User: The target is the putative glutamine amidotransferase Rv2859c from Eubacteriales.

Target sequence: MKPLILLTGGTGAAANGTPTWALNQNYAENIRRAGGIPILAVNNDCAEEYADLADGLLLSGGKDVEPKLYGQEKMFDFVITDPQRDDLEYKIIKAFVDRRKPIWGICRGIQILNVYFGGTLTQDIPTQLGGDHSKGVCHQVTLKKDSILGNLYGGSMEVNSYHHQALDKLGEGLEAIAWGESNGHTFTEAVQHETLPIWSVQWHPERMIGPVTNPKECADSLPMFEYFVKQCAK

Starting minibinder: MIKVIKVNDKVSAFYEDGELYVNIDGKIFYGSSLNDLLDAALEYLIEKNGSDEESVKKSKNDILYIRYSVMYAFEEGFIDVEY

Predicted starting complex, target first:
Amino acid sequence: MKPLILLTGGTGAAANGTPTWALNQNYAENIRRAGGIPILAVNNDCAEEYADLADGLLLSGGKDVEPKLYGQEKMFDFVITDPQRDDLEYKIIKAFVDRRKPIWGICRGIQILNVYFGGTLTQDIPTQLGGDHSKGVCHQVTLKKDSILGNLYGGSMEVNSYHHQALDKLGEGLEAIAWGESNGHTFTEAVQHETLPIWSVQWHPERMIGPVTNPKECADSLPMFEYFVKQCAK
Amino acid sequence: MIKVIKVNDKVSAFYEDGELYVNIDGKIFYGSSLNDLLDAALEYLIEKNGSDEESVKKSKNDILYIRYSVMYAFEEGFIDVEY
Repeated sequence: MKPLILLTGGTGAAANGTPTWALNQNYAENIRRAGGIPILAVNNDCAEEYADLADGLLLSGGKDVEPKLYGQEKMFDFVITDPQRDDLEYKIIKAFVDRRKPIWGICRGIQILNVYFGGTLTQDIPTQLGGDHSKGVCHQVTLKKDSILGNLYGGSMEVNSYHHQALDKLGEGLEAIAWGESNGHTFTEAVQHETLPIWSVQWHPERMIGPVTNPKECADSLPMFEYFVKQCAK
Repeated sequence: MIKVIKVNDKVSAFYEDGELYVNIDGKIFYGSSLNDLLDAALEYLIEKNGSDEESVKKSKNDILYIRYSVMYAFEEGFIDVEY
């Protein structure tokens, strides 16, 4: 039976102001292509029921995590948060962690998972460290041997970049499995958990399949989606 | 329909008919490249607000608010821009 995979998305509004839940279709389409059944989380009060029903959780990209969640004040007006999403994702993450079920974080997903496990974020790379990671170019990351990504791609891969925040202190139980370098700094670009079936990436693998979603040459991300779906099938 | 990003009383952006615009106190900026558009808007905003260190920092922060809001709107599928 195909694994049921819960996806989180952001909040938005229709043209007439009606509140919406939003998720780019490429997240769901790539889960479907890899053999999973995608479903979208749409409320906060069903986290336990979602974790009972679903075989795995995918945390999609989106807005910034609230700095108070990692013990900081908001440093810049351009840190754009989504408190409703933070609350939803914390409850759902806890429910999946309690059940030791698979979680995969993408972009915002690596950041909220790091914070959930007690880590911190750099709130703005250009202002605090220099360089720019928000322009969509492909760049090389080095992959840890004997990691999820090392086993899929070998020693390195080319990935896109659409973010302005980065991991700082890693959360408890997380180990770095991919690194990028920019402006004299080494950035953690992917992590996996030591004992839980949890891993995450800072780039956007959902945009690394076909020219419509990623016009620049990056690695093929289908192996990552297939790995996650297989992880959820167990 | 128009998607609006309001930074403050004088600085905003809006997306209309497939084009992104930046409004600074009534002056409208647009262009084919997001980076070029925001560079021009920043230059004007610095001229308007002053070139001392603190004023430049504030002007840059206003433009970064637009840049990151556009990035999230692009992620969500509401805006289509060329970088």

Model: All structures and effects described here come from computation, not from experiment.

User: What does N35Y/Y72S do to the starting binder?

Model: It is predicted to be very harmful. In the parent, Y72 lies against target G62, K63, D64 and I80 and hydrogen-bonds to D64 and H164, while N35 only grazes target K135. Serine is probably too short to do the tyrosine's job, but the design cannot be placed reliably, and either replacement could contribute.

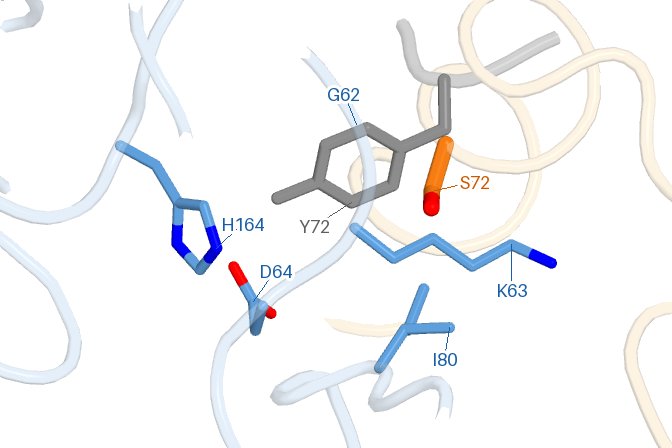
Y72S overlaid on the parent's pose, with the old side chain gray, the new one orange, and target residues including D64 and H164 blue. Here and below, any dashes link polar atoms that lie close in one sampled model; the discussion ignores those that don't recur across predictions.

User: What about E75G/Y83R?

Model: This design is predicted to bind far worse, with no dependable pose. The parent's E75 forms a salt bridge with target R207 and a hydrogen bond to Y27, and its Y83 rests on target K135. Glycine removes the acid and may loosen the helix, while arginine could repel that lysine.

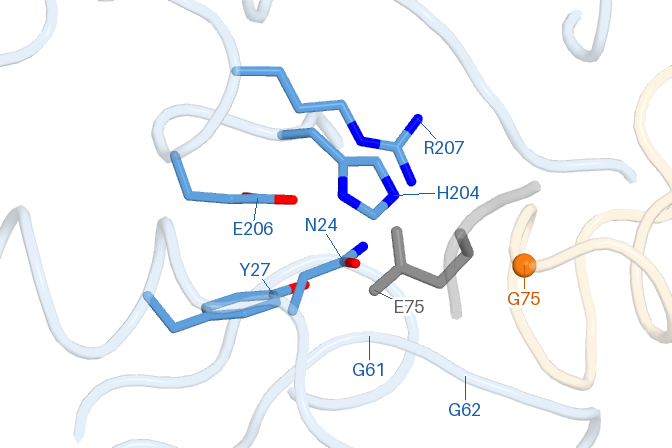
E75G overlaid on the parent's pose, near target Y27, H204 and R207.

User: And Y65S/E75D/E76D?

Model: Together they are predicted to be helpful, and this design becomes the parent. All three lie in the binder's second helix. S65 gives up most of the tyrosine's packing on target D77, F78 and I80, D75 keeps only the salt bridge to target R207, and D76 remains marginal. These contacts do not explain the gain.

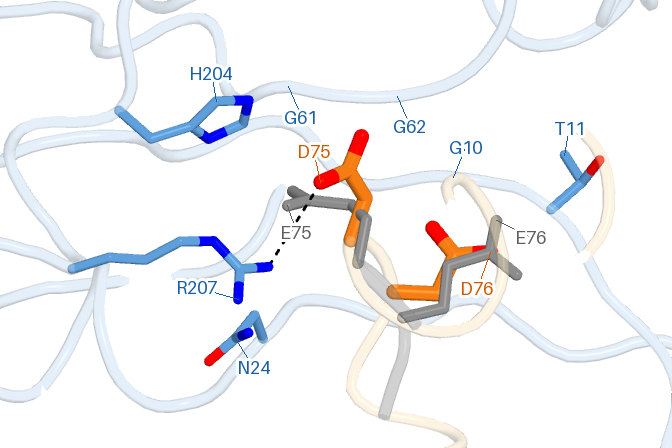
E75D and E76D near target N24, G61 and R207.

User: How does S65F/Y72T/Y83L fare?

Model: It is predicted to be strongly deleterious. The binder adopts another pose, with F65 on target Y90, K91 and K94, and L83 on target G71. T72 has no stable contact, suggesting that the tyrosine helps anchor the original arrangement.

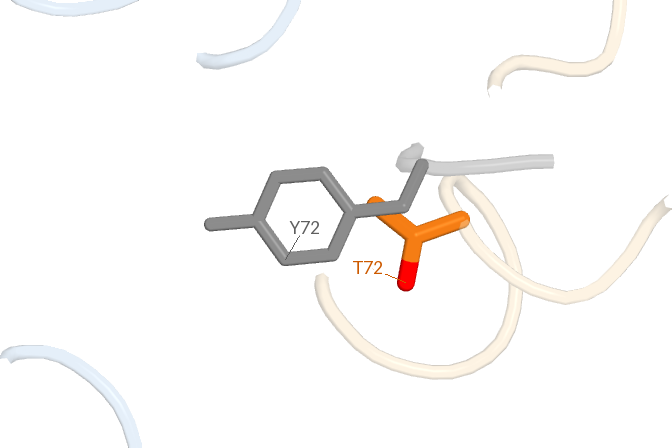
Y72T, with the parent superimposed on the new design's pose.

User: What happens with F74V/D75A/Y83N?

Model: Much worse binding is predicted. Alanine cannot form the salt bridge to target R207, and binder positions 74 and 83 both lose their packing on target Y162. A75 now touches that ring, but apparently does not compensate.

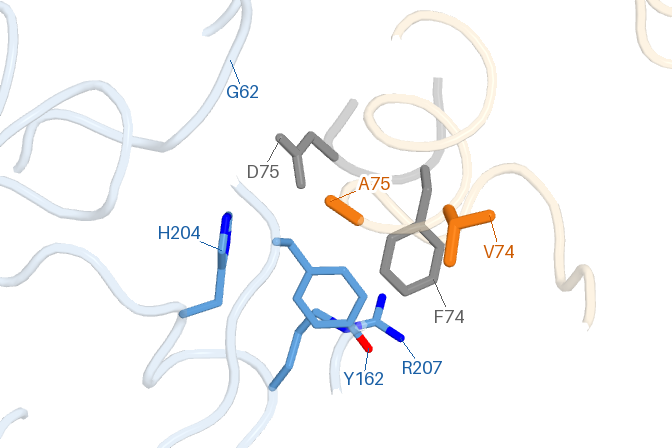
D75A and F74V beside target Y162, H204 and R207.

User: And Y68R/Y72F/G77A?

Model: This combination is predicted to be very harmful, and its placement is uncertain. The parent's Y68 packs against target F78 and H164 and hydrogen-bonds to D124. Arginine may fit there poorly, while F72 lacks the hydroxyl for bonding to target D64 and H164.

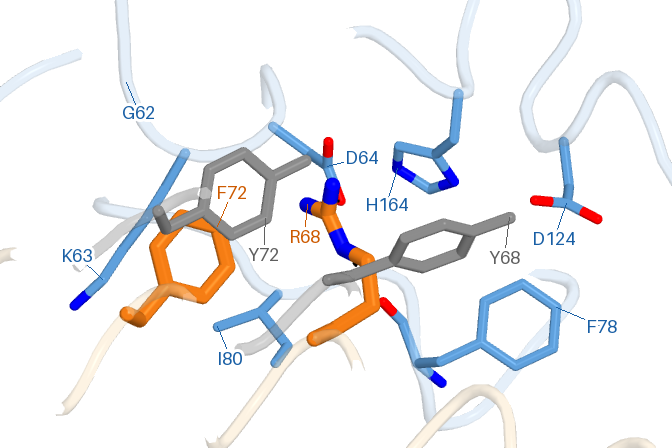
Y68R and Y72F among target D64, F78, D124 and H164.

User: What does Y68R/S69T/D75E do?

Model: It is predicted to bind much worse, and no reliable pose emerges. Binder S69 only brushes target I80, and E75 retains the negative charge, so replacing Y68 is the likeliest cause, though it is not isolated.

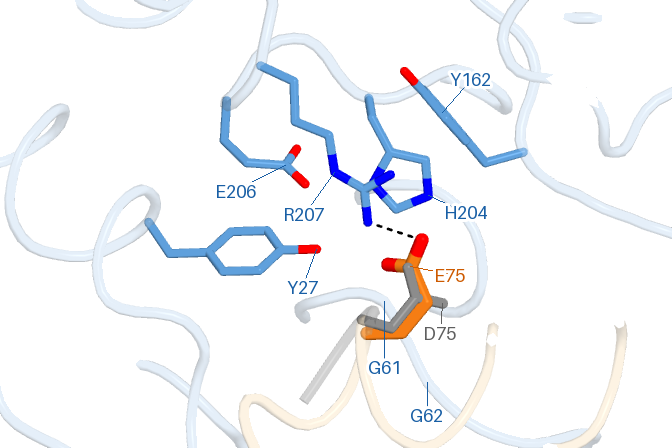
D75E near target Y27, H204 and R207.

User: How about L64H/Y68F/G77K?

Model: The predicted effect is strongly deleterious. In the parent, L64 and Y68 both lean on target F78. Histidine is more polar than leucine, and phenylalanine cannot hydrogen-bond to target D124. Either might matter, but there is no trustworthy pose to inspect.

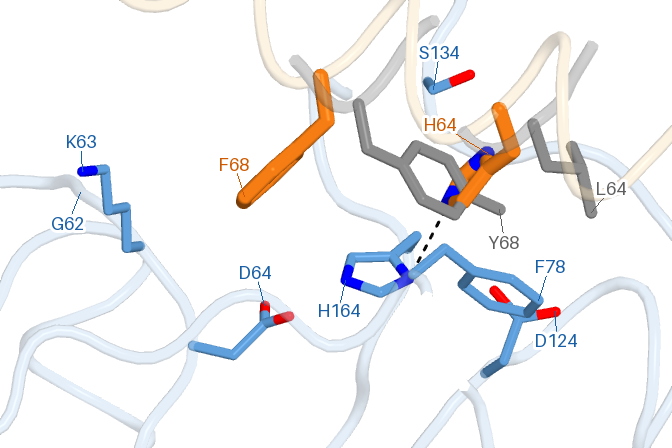
Y68F and L64H near target F78, D124 and H164.

User: And D75H/D76K/G77T?

Model: These are predicted to be highly harmful, leaving the binding mode unresolved. The parent's D75 pairs with target R207, so removing two acids and adding a lysine plausibly spoils the charge match.

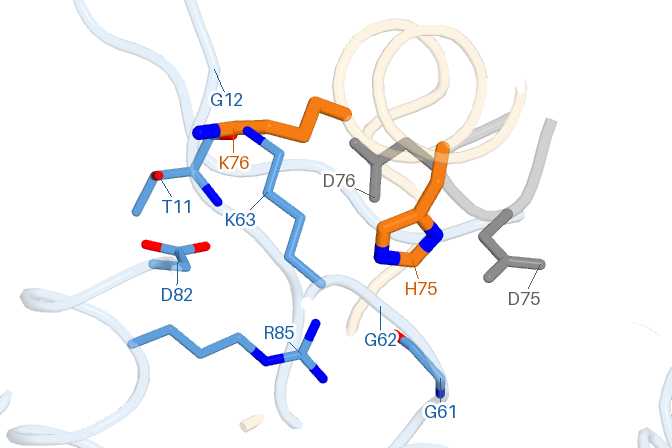
D75H and D76K overlaid on the parent's pose, near target G62, K63 and R85.

User: What comes of N35Y/G77Q?

Model: The design is predicted to bind far worse. In the binder's first helix, Y35 still touches target K135 but loses asparagine's hydrogen bond to its backbone, while Q77, like glycine, just skims target N24. Binder M71 also leaves target Y162. These losses may outweigh new bonds from binder R67 to target D132 and S134.

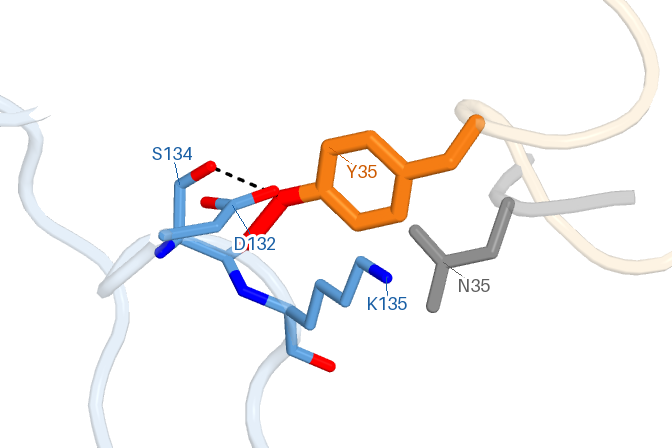
N35Y beside target D132, S134 and K135.

User: What about F74D/Y83N?

Model: This pair is predicted to be severely deleterious. Both parent rings pack against target Y162, with F74 also on target R207 and Y83 on target K135. Their small polar replacements make almost no contact, suggesting that this surface needs broad side chains.

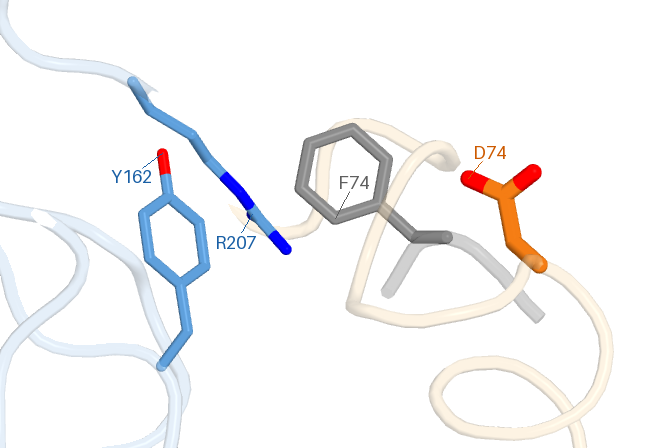
F74D beside target Y162 and R207.

User: And N23D/L64K?

Model: It is predicted to be highly beneficial and becomes the parent. K64 keeps leucine's packing on target F78 and adds contact with P126, a salt bridge to D124 and a hydrogen bond to T127. Binder Y83 also gains target G136. Position 23, on a binder strand, has no stable contact before or after, so lysine probably drives the gain, its hydrocarbon stem packing while its charged tip reaches the acid.

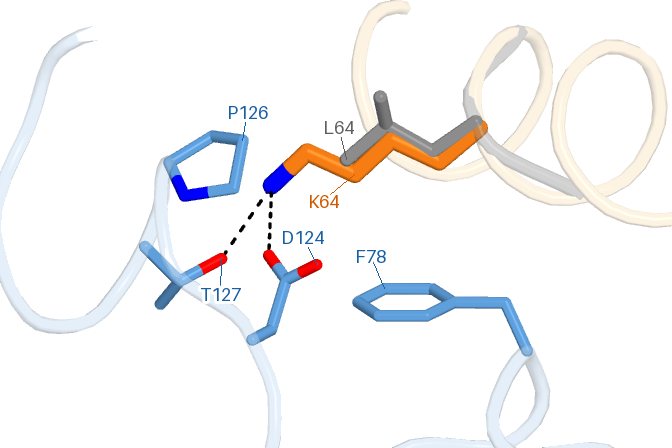
L64K among target F78, D124, P126 and T127.

User: How does K64R/Y83F fare?

Model: It is predicted to be neutral, so the parent stays. R64 keeps target F78 and the D124 salt bridge, though not P126 or T127. F83 covers target K135, G136 and Y162 as tyrosine does, suggesting that the hydroxyl is dispensable here.

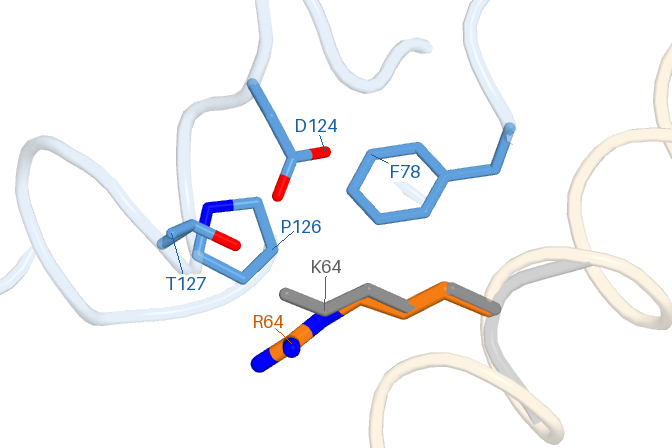
K64R among target F78, D124, P126 and T127.

User: What does F74W/G77M do?

Model: Binding is predicted to be much worse. W74 still touches target R207 but loses the backbone hydrogen bond to it and the packing on target Y162, and M77 finds no lasting partner. Tryptophan may be too bulky, or the binder's loop may need glycine's flexibility.

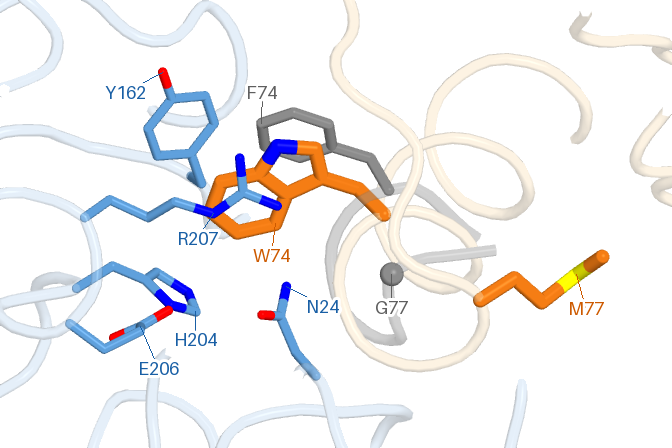
F74W and G77M near target N24, Y162 and R207.

User: And D75E/Y83F?

Model: These are predicted to be harmless, with no gain, and are not carried forward. In this parent, D75 hydrogen-bonds to target N24 and G62 rather than pairing with R207. E75 keeps both bonds and F83 keeps the tyrosine's packing, so either acid seems to fit.

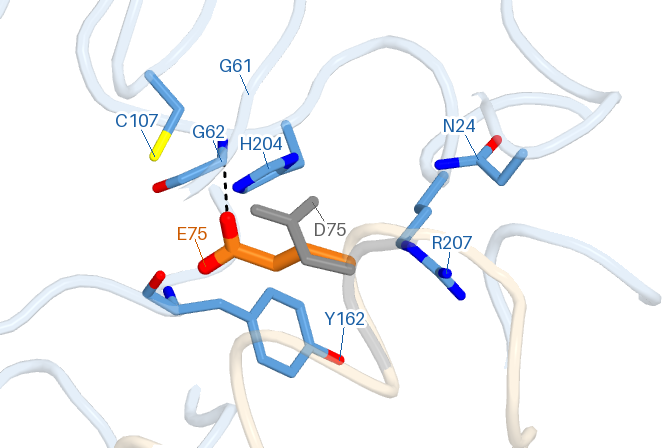
D75E near target N24, G62 and H204.

User: What happens with R67H/D76A?

Model: It is predicted to bind worse. H67 trades a like-charge contact with target K135 for packing and a hydrogen bond at S134, and A76 preserves the backbone bond to target N24. Binder K64 loses target P126, but that contact also goes in the neutral K64R/Y83F design, so the cause is unclear.

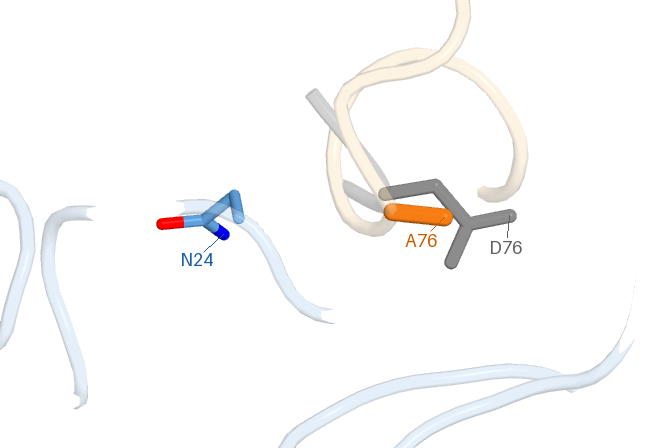
D76A beside target N24.

User: How about R67Q/Y72W/D75H?

Model: The set is predicted to be very harmful. W72 packs much like tyrosine but loses the hydrogen bonds to target D64 and H164, bonding to G62 instead. H75 gives up the acid's contacts with target G61 and G62. New bonds from Q67 to target D132 and S134 apparently cannot make up the difference.

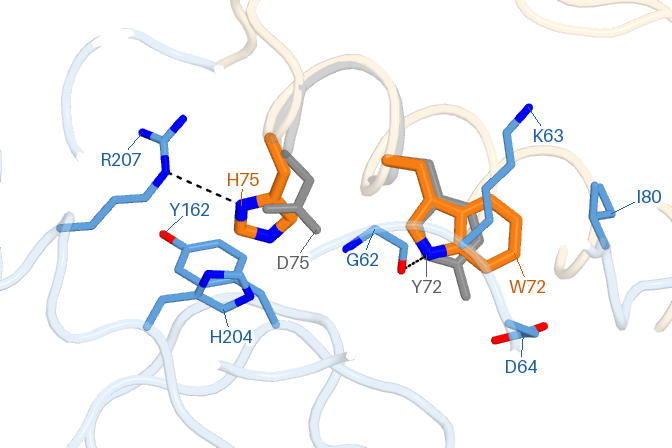
D75H and Y72W among target G62, D64, Y162 and H204.

User: And Y68T/D75E?

Model: This design is predicted to be strongly deleterious. T68 bonds to the backbone of target F78, but loses tyrosine's packing there and its hydrogen bond to target D124. E75 gains a salt bridge to target R207, while binder F74 loses target Y162. Since D75E is tolerated alongside Y83F, Y68T is the likelier cause.

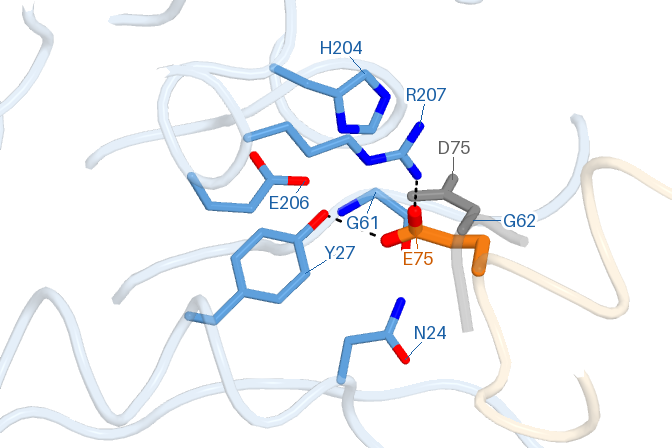
D75E near target Y27, G61 and R207.

User: Which design is best overall?

Model: The one carrying N23D/L64K/Y65S/E75D/E76D, which has a confidently modelled interface and is predicted to bind far better than the start.

Its sequence: MIKVIKVNDKVSAFYEDGELYVDIDGKIFYGSSLNDLLDAALEYLIEKNGSDEESVKKSKNDIKSIRYSVMYAFDDGFIDVEY

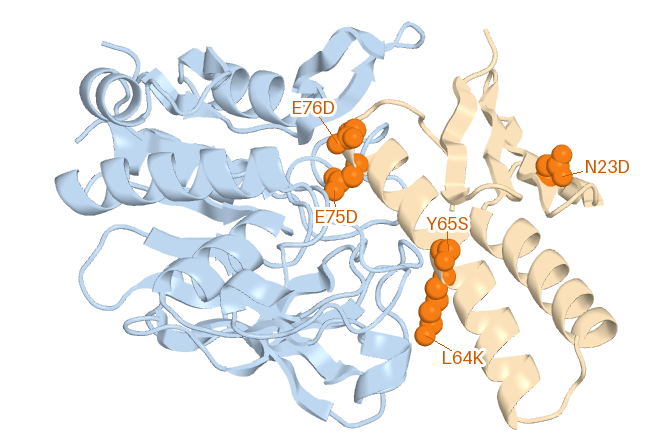
The final complex, with the target pale blue, the binder pale orange, and side chains that differ from the start as orange spheres.

User: What does this target want from a binder?

Model: The predictions favor an interface carried by the binder's second helix, though each position's role is inferred from grouped replacements. They favor lysine or arginine at 64 to lie on target F78 and pair with D124. Tyrosines at 68 and 72 combine packing with hydrogen bonds to target D124, D64 and H164. Position 74 suits phenylalanine, against target Y162 and R207, and position 75 suits either acid.

Outside that helix, they favor asparagine at 35 for the backbone of target K135, and tyrosine or phenylalanine at 83. They argue against shrinking the interface aromatics, putting tryptophan at 72 or 74, or removing the acid at 75. Binder G77 is also safest kept, since every design replacing it is predicted to bind much worse, although always with other changes.